Side-chain swaps in a nanobody against an antibiotic biosynthesis monooxygenase

The target, an antibiotic biosynthesis monooxygenase from the Bacteroidota/Chlorobiota group: MQQIFIDKFIIPKNAKQEFTERMNFNRDFIKNLPGFLGDIAYEREDENGNTICITVATWENEDALSQAKTAVQAEYQRINFDPAELLSRLNITMERDTYQPAGN

The starting nanobody: EVQLVESGGGVVQPGGSLRLSCAASGFTFSVFQMYWYRQAAGIERELIASISSDGRTRYVDSVKGRFTISRDNSENTMYLQMNSLRAEDTGLYYCATGVGFFGLGDDVWGQGTLVTVSS

Here is the predicted structure of the unmutated complex.
Amino acid sequence: MQQIFIDKFIIPKNAKQEFTERMNFNRDFIKNLPGFLGDIAYEREDENGNTICITVATWENEDALSQAKTAVQAEYQRINFDPAELLSRLNITMERDTYQPAGN
Amino acid sequence: EVQLVESGGGVVQPGGSLRLSCAASGFTFSVFQMYWYRQAAGIERELIASISSDGRTRYVDSVKGRFTISRDNSENTMYLQMNSLRAEDTGLYYCATGVGFFGLGDDVWGQGTLVTVSS
């Protein structure tokens, strides 16, 4: 069963450049992972200058996602990257929900 | 180090109530969406409720109207108020948060707190 993740980020104005650079590095890394089917990112600005970013990522199945998590964990350790530190330091909020294709 | 610790589980009769707590540390709790999962014996963990950083809540149908998720960002604590408990609510209850991109990154879980609903 495909795994579909939709994340919403609320990014303060002063955090956008660093967030975008980190996001792009992560997107480049995951393109090489088995079972990655693609991603789409959308954004808008709110009236306070925050960026609202929605990402949709699709993985082939649960096994591919599980192996990708292991690979990403190893890469994050290798480059000394901590997503929780980034979001906390830059005051970026993140919401994640898992979706299934719409049926009834 | 990001840590989540659940508490408040116990044995309760059908129709009873319990309040679970999830104490968080090692990260800026206020910016993260938080989740409650439960796991009955022999079944995969299932998401039952979530609460966004600004307090918006979501529930699966099986608990809607009976369970209430809430958070206190000043205490770095999330709660699950469980009312009108049923035997099928028996299981190990976990709090969780996820960080990362594109479904990836570390999901952080507690060790769980056991809820037993017995007649």

Numbering runs sequentially along each chain and follows no antibody scheme. The site combines a largely hydrophobic hollow, lined by target residues including Phe19, Met23, Ile30 and Trp59, with a charged strand carrying Glu95, Arg96 and Asp97. The nanobody's CDR3 loop fills the hollow with Phe101, Phe102 and Leu104. CDR2 faces the charged strand, while CDR1 meets both that strand and the helix bearing target Ala84, Leu87 and Ser88. All structures and effects on binding here are computed, not measured.

1. Swapping Leu104 to Phe in CDR3 leaves predicted affinity about the same. Leucine lies against target Ile30, Trp59, Ala68, Lys69 and Val72; the ring keeps Val72 and reaches Phe5 and Leu65 instead. One set of hydrophobic contacts seems to replace another, and the starting design remains the current lead.

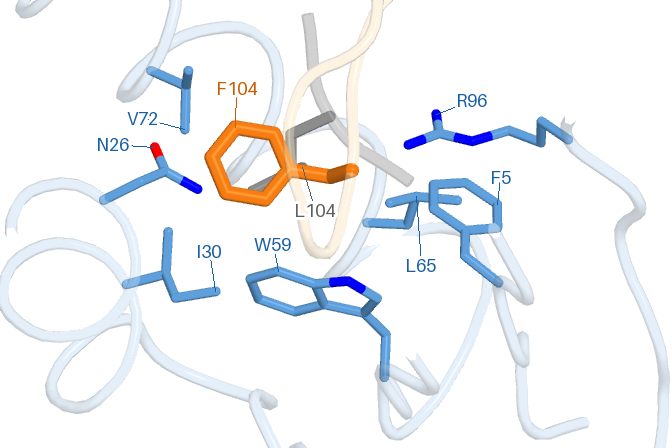
Leu104 to Phe, with the old side chain gray, the new one orange and target residues, including Phe5, Leu65 and Val72, blue. The close-ups each come from a single predicted structure, whose polar contacts are dashed; a bond that most other predictions lack is treated as absent in the text.

2. Phe101 to Tyr in CDR3 gives a poorer predicted binder. Phenylalanine nestles among target Phe9, Phe19, Arg22, Met23, Asn26 and Phe81. An added hydroxyl may be hard to bury there, although the variant cannot be placed reliably.

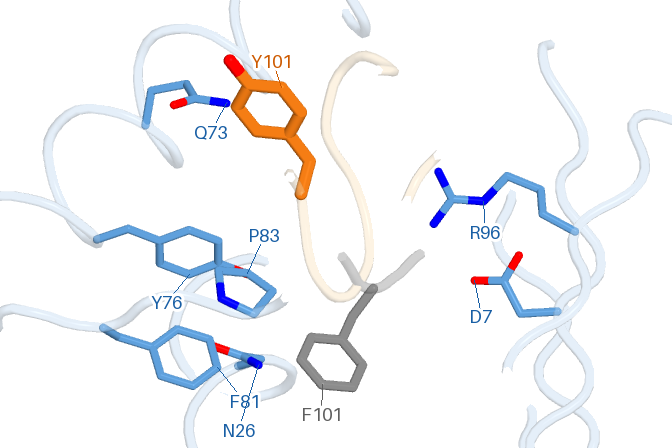
Phe101 to Tyr, overlaid on the earlier design's pose, near target Asn26, Tyr76 and Phe81.

3. Ser50 to Tyr in CDR2 is expected to make little difference. Serine has no consistent partner, whereas tyrosine touches target Asp97 and hydrogen-bonds to it. An extra contact need not bring a net gain, and the swap is not kept.

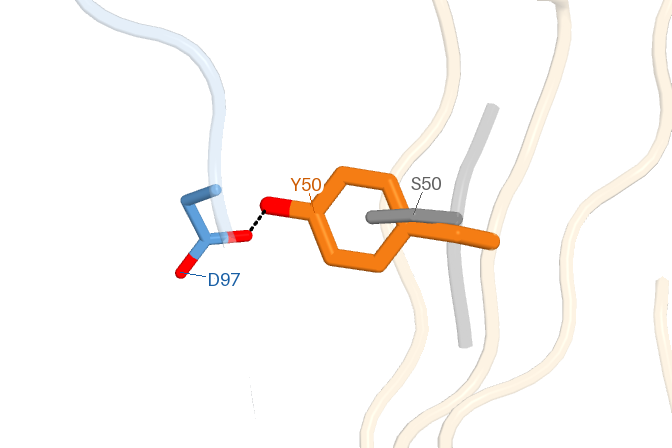
Ser50 to Tyr beside target Asp97.

4. With Gly98 to Asp in CDR3, predicted affinity increases. Glycine only grazes target Met94, but aspartate forms a salt bridge with target Arg96. Pairing these charges probably outweighs the loss of a backbone hydrogen bond from binder Phe102 to target Asp7. This variant becomes the current lead.

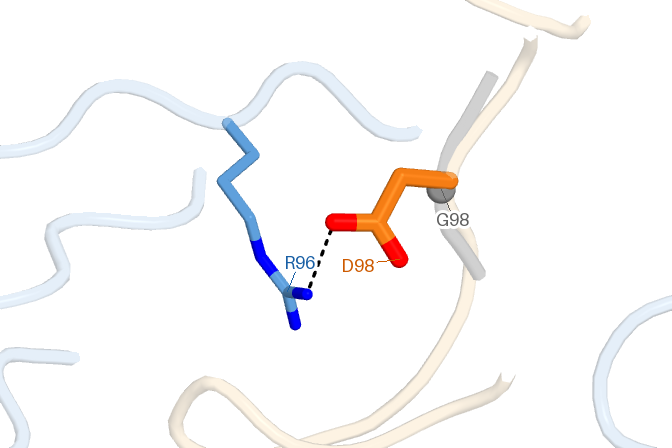
Gly98 to Asp beside target Arg96.

5. Arg58 to His in CDR2 is expected to hurt badly. Arginine forms a salt bridge with target Asp97, which the shorter, mostly neutral histidine is unlikely to maintain. The variant's own contacts are uncertain.

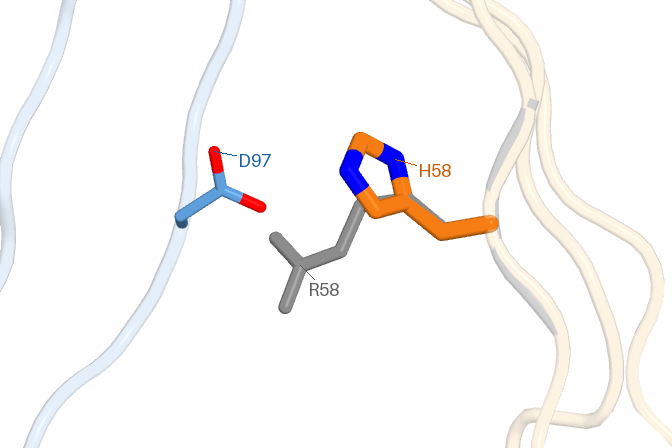
Arg58 to His, overlaid on the earlier design's pose, with target Asp97.

6. Leu104 to Glu lowers predicted affinity. Glutamate hydrogen-bonds to target Asn26 and Tyr76 and still touches Val72, but gives up Ile30, Trp59, Ala68 and Lys69. Since phenylalanine is tolerated here, the position appears to value hydrophobic surface over polar bonds.

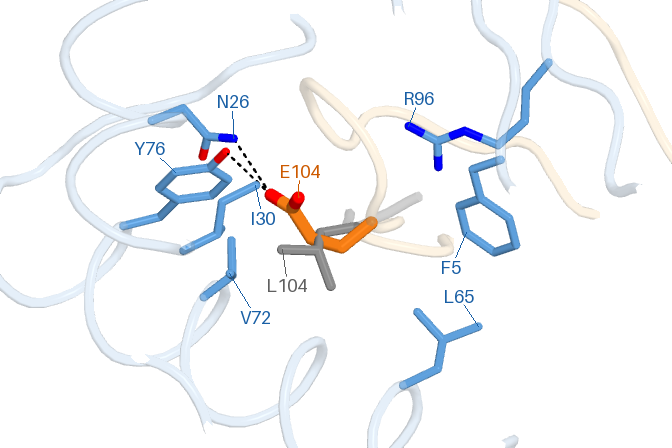
Leu104 to Glu among target Asn26, Ile30, Val72 and Tyr76.

7. Gln33 to His in CDR1 makes a much poorer predicted binder. Glutamine rests against target Glu95 and hydrogen-bonds to the backbone of Arg96. A rigid ring may be unable to reproduce that geometry, but the modelled complex is too uncertain to tell.

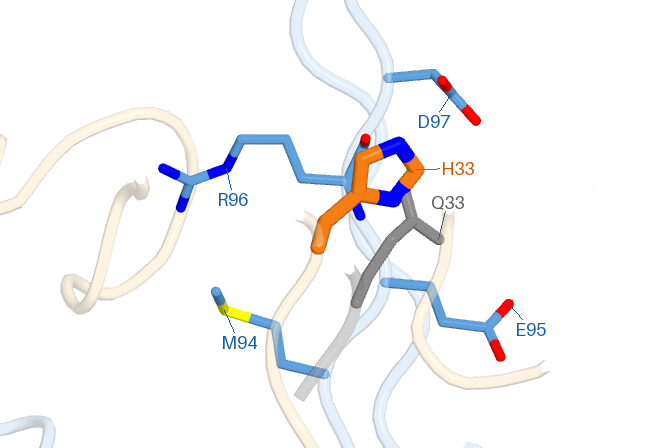
Gln33 to His beside target Met94, Glu95, Arg96 and Asp97.

8. Gly103 to Ala in CDR3 is expected to hurt. Glycine makes only glancing contacts, while alanine's backbone hydrogen-bonds to target Asp7 and Trp59. Elsewhere, binder Gln33 loses its hold on target Glu95 and Arg96, and binder Ser52 also leaves Glu95. Making room for a methyl group may shift the nanobody along the site.

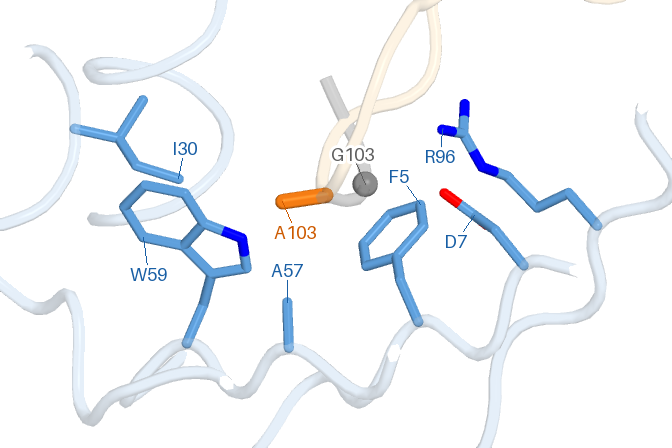
Gly103 to Ala near target Asp7, Trp59 and Arg96.

9. Ser52 to Tyr in CDR2 increases predicted affinity greatly. Serine touches only target Glu95; tyrosine spans Glu95 and Asp97 and hydrogen-bonds to the latter. Its broad ring and polar tip seem well matched to this acidic stretch. The current lead now carries Tyr52 and Asp98.

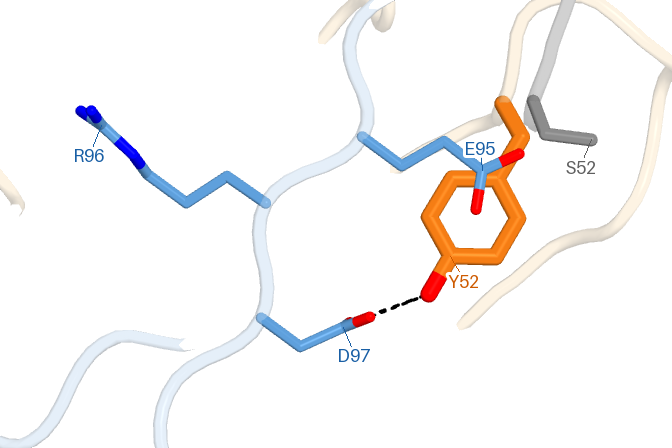
Ser52 to Tyr alongside target Glu95, Arg96 and Asp97.

10. Phe101 to Tyr, tried on this lead, again yields a poorer predicted binder. The ring leaves the pocket around target Phe19 and Met23 for Val72, Gln73, Tyr76 and Pro83, and binder Val99 loses its packing. The move supports the idea that the pocket disfavors a hydroxyl.

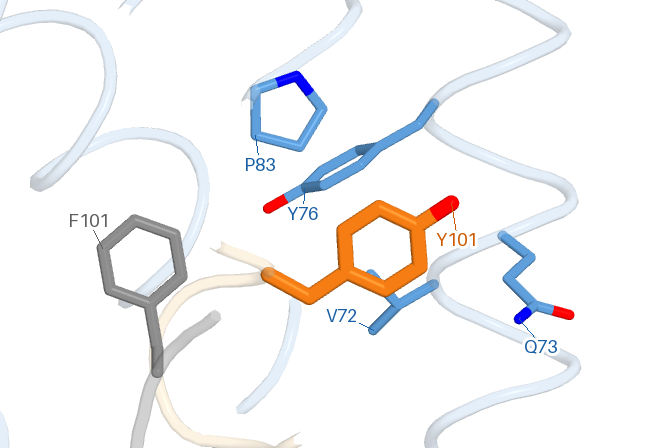
Phe101 to Tyr, with the old binder overlaid on the new pose, near target Val72, Gln73, Tyr76 and Pro83.

11. Predicted affinity decreases sharply with Phe102 to Gly in CDR3. The ring contacts target Met23, Asn26, Arg27, Ile30, Asp39, Thr55 and Ala57, bridging helix and sheet. Glycine offers just a backbone hydrogen bond to target Asn26, probably leaving that space poorly filled.

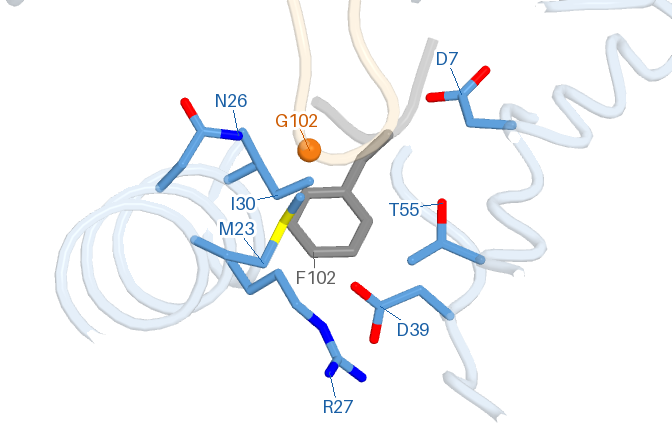
Phe102 to Gly among target Met23, Asn26, Arg27 and Ile30.

12. Gln33 to Ser is expected to hurt considerably. Serine merely brushes target Met94 and Glu95, and seems too short for glutamine's hydrogen bond to the Arg96 backbone. Binder Phe102 and Leu104 also lose backbone hydrogen bonds, so the disturbance extends into CDR3.

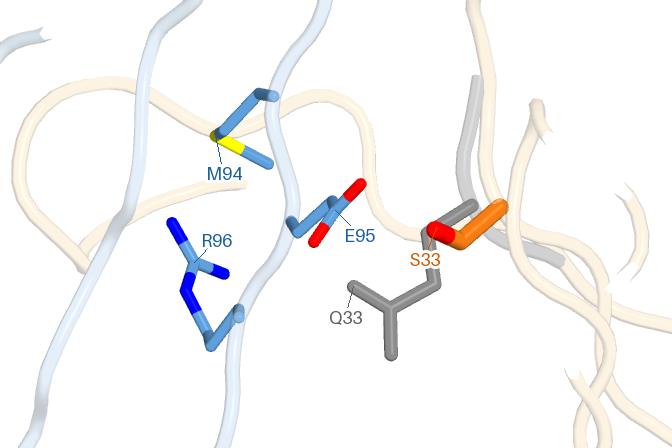
Gln33 to Ser beside target Met94, Glu95 and Arg96.

13. Arg56 to Asn in CDR2 produces a far poorer predicted binder. The salt bridge to target Glu95 disappears, and the short, neutral asparagine finds no lasting partner. Arginine may also be offsetting repulsion between that glutamate and binder Asp54.

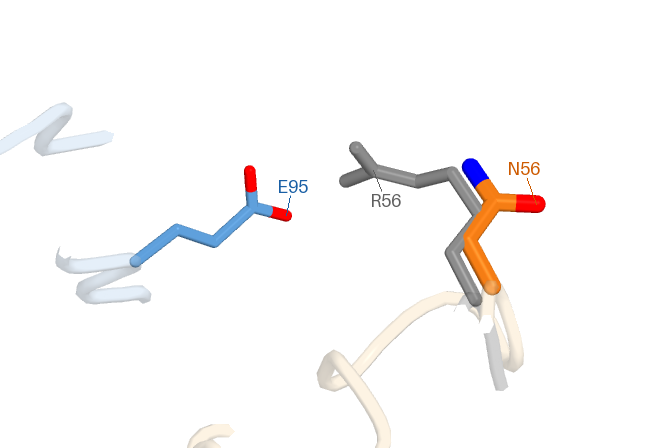
Arg56 to Asn with target Glu95.

14. With Gly100 to Trp in CDR3, predicted affinity falls steeply. Glycine has little contact, whereas tryptophan lies against target Val72, Gln73 and Tyr76. Its bulk seems to displace its neighbors, however: binder Val99 loses target Leu87 and Met94, and binder Phe101 loses target Arg22.

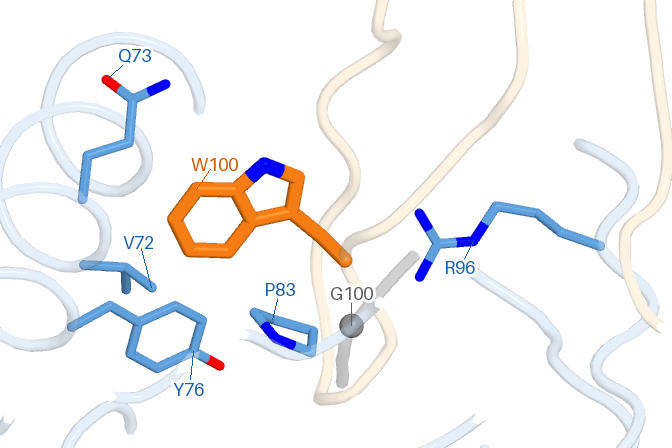
Gly100 to Trp near target Val72, Gln73 and Tyr76.

15. Val99 to Ala in CDR3 is expected to help. Alanine retains valine's contacts with target Pro83, Ala84 and Leu87 and drops Met94. The contacts alone do not explain the gain, though a smaller residue might let the loop settle more easily. Ala99 joins Tyr52 and Asp98 in the current lead.

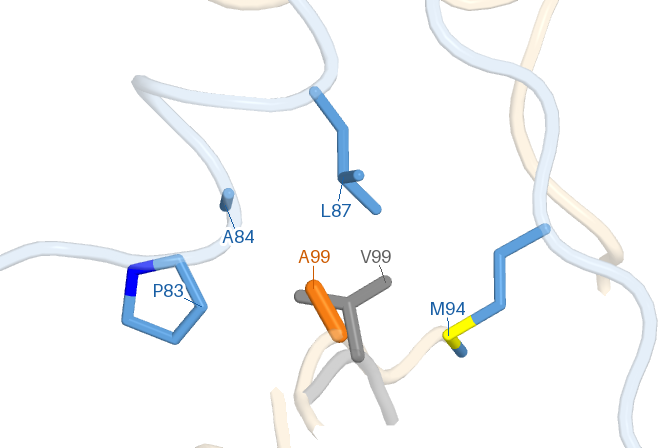
Val99 to Ala with target Pro83, Ala84, Leu87 and Met94.

16. Ser53 to Glu in CDR2 leaves predicted affinity essentially unchanged. Serine skims target Thr93, while glutamate lies against both Thr93 and Glu95. Repulsion from the target's negative charge may cancel the added contact, and the lead keeps serine.

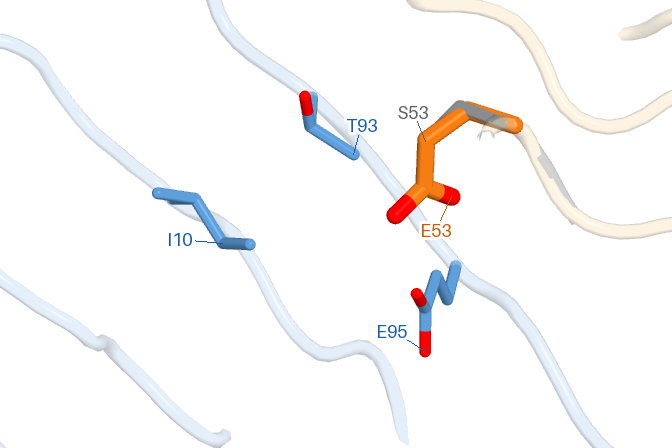
Ser53 to Glu near target Ile10, Thr93 and Glu95.

17. Gly103 to Ile gives a much poorer predicted binder. In place of glycine's faint contacts, isoleucine presses against target Trp59 and makes a backbone hydrogen bond to Arg96. Meanwhile, binder Thr28 and Phe32 lose contacts with target Ser88, and binder Tyr52 no longer rests against target Asp97. As with alanine, local crowding seems to disturb distant contacts.

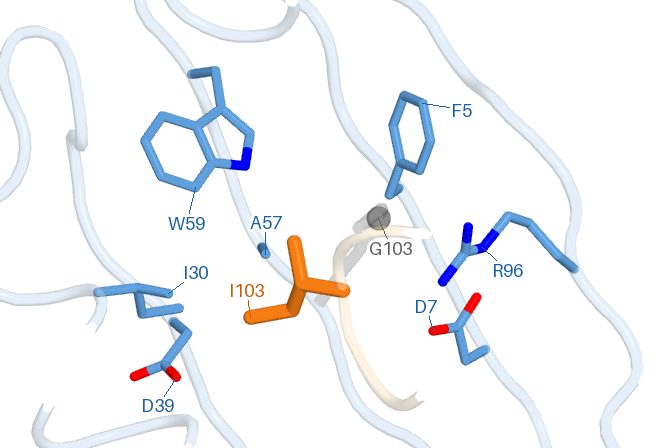
Gly103 to Ile among target Ile30, Trp59 and Arg96.

18. Gln33 to Arg causes a large decrease in predicted affinity. Glutamine's hydrogen bond to the backbone of target Arg96 may be hard to keep with a longer, positive side chain, although no dependable arrangement emerges for this variant. All three replacements tried here point to a close fit for glutamine.

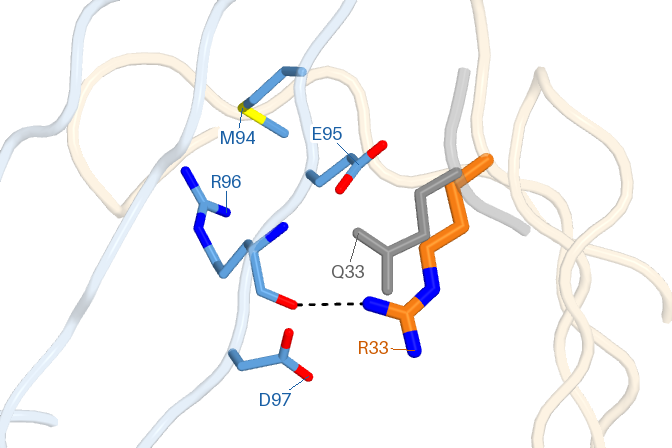
Gln33 to Arg beside target Met94, Glu95, Arg96 and Asp97.

The best design overall is variant 15, which combines Ser52 to Tyr, Gly98 to Asp and Val99 to Ala. It is a far better predicted binder than the starting nanobody, and its interface is modelled with confidence.

Its sequence: EVQLVESGGGVVQPGGSLRLSCAASGFTFSVFQMYWYRQAAGIERELIASIYSDGRTRYVDSVKGRFTISRDNSENTMYLQMNSLRAEDTGLYYCATDAGFFGLGDDVWGQGTLVTVSS

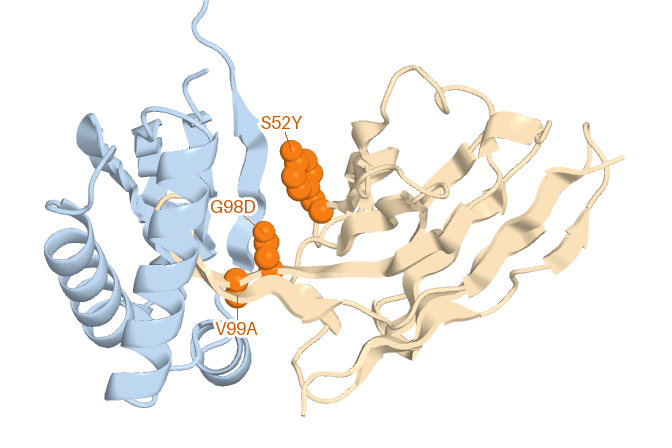
The whole final complex, with the target pale blue, the binder pale orange and the side chains that differ from the start as orange spheres.

In the target's hollow, the predictions favor a hydrophobic CDR3: phenylalanines at binder positions 101 and 102, and leucine or phenylalanine at 104. Their neighbors do best small, with alanine at 99 and glycine at 100 and 103.

Along the charged strand, the predictions favor matched polar partners. Binder Arg56 pairs with target Glu95, and binder Asp98 with target Arg96. Binder Gln33 hydrogen-bonds to the strand's backbone, while binder Tyr52 covers target Glu95 and Asp97. Binder Arg58 is also preferred to histidine, although its salt bridge is not seen in the final model.

The changes predicted to hurt, and so to avoid, are a hydroxyl on the ring at 101, loss of the ring at 102, glutamate at 104, added bulk at 100 or 103, and the tested replacements of Gln33 and Arg56. Several of these make new contacts, so judge a swap by what the whole interface keeps as well as by what one residue gains.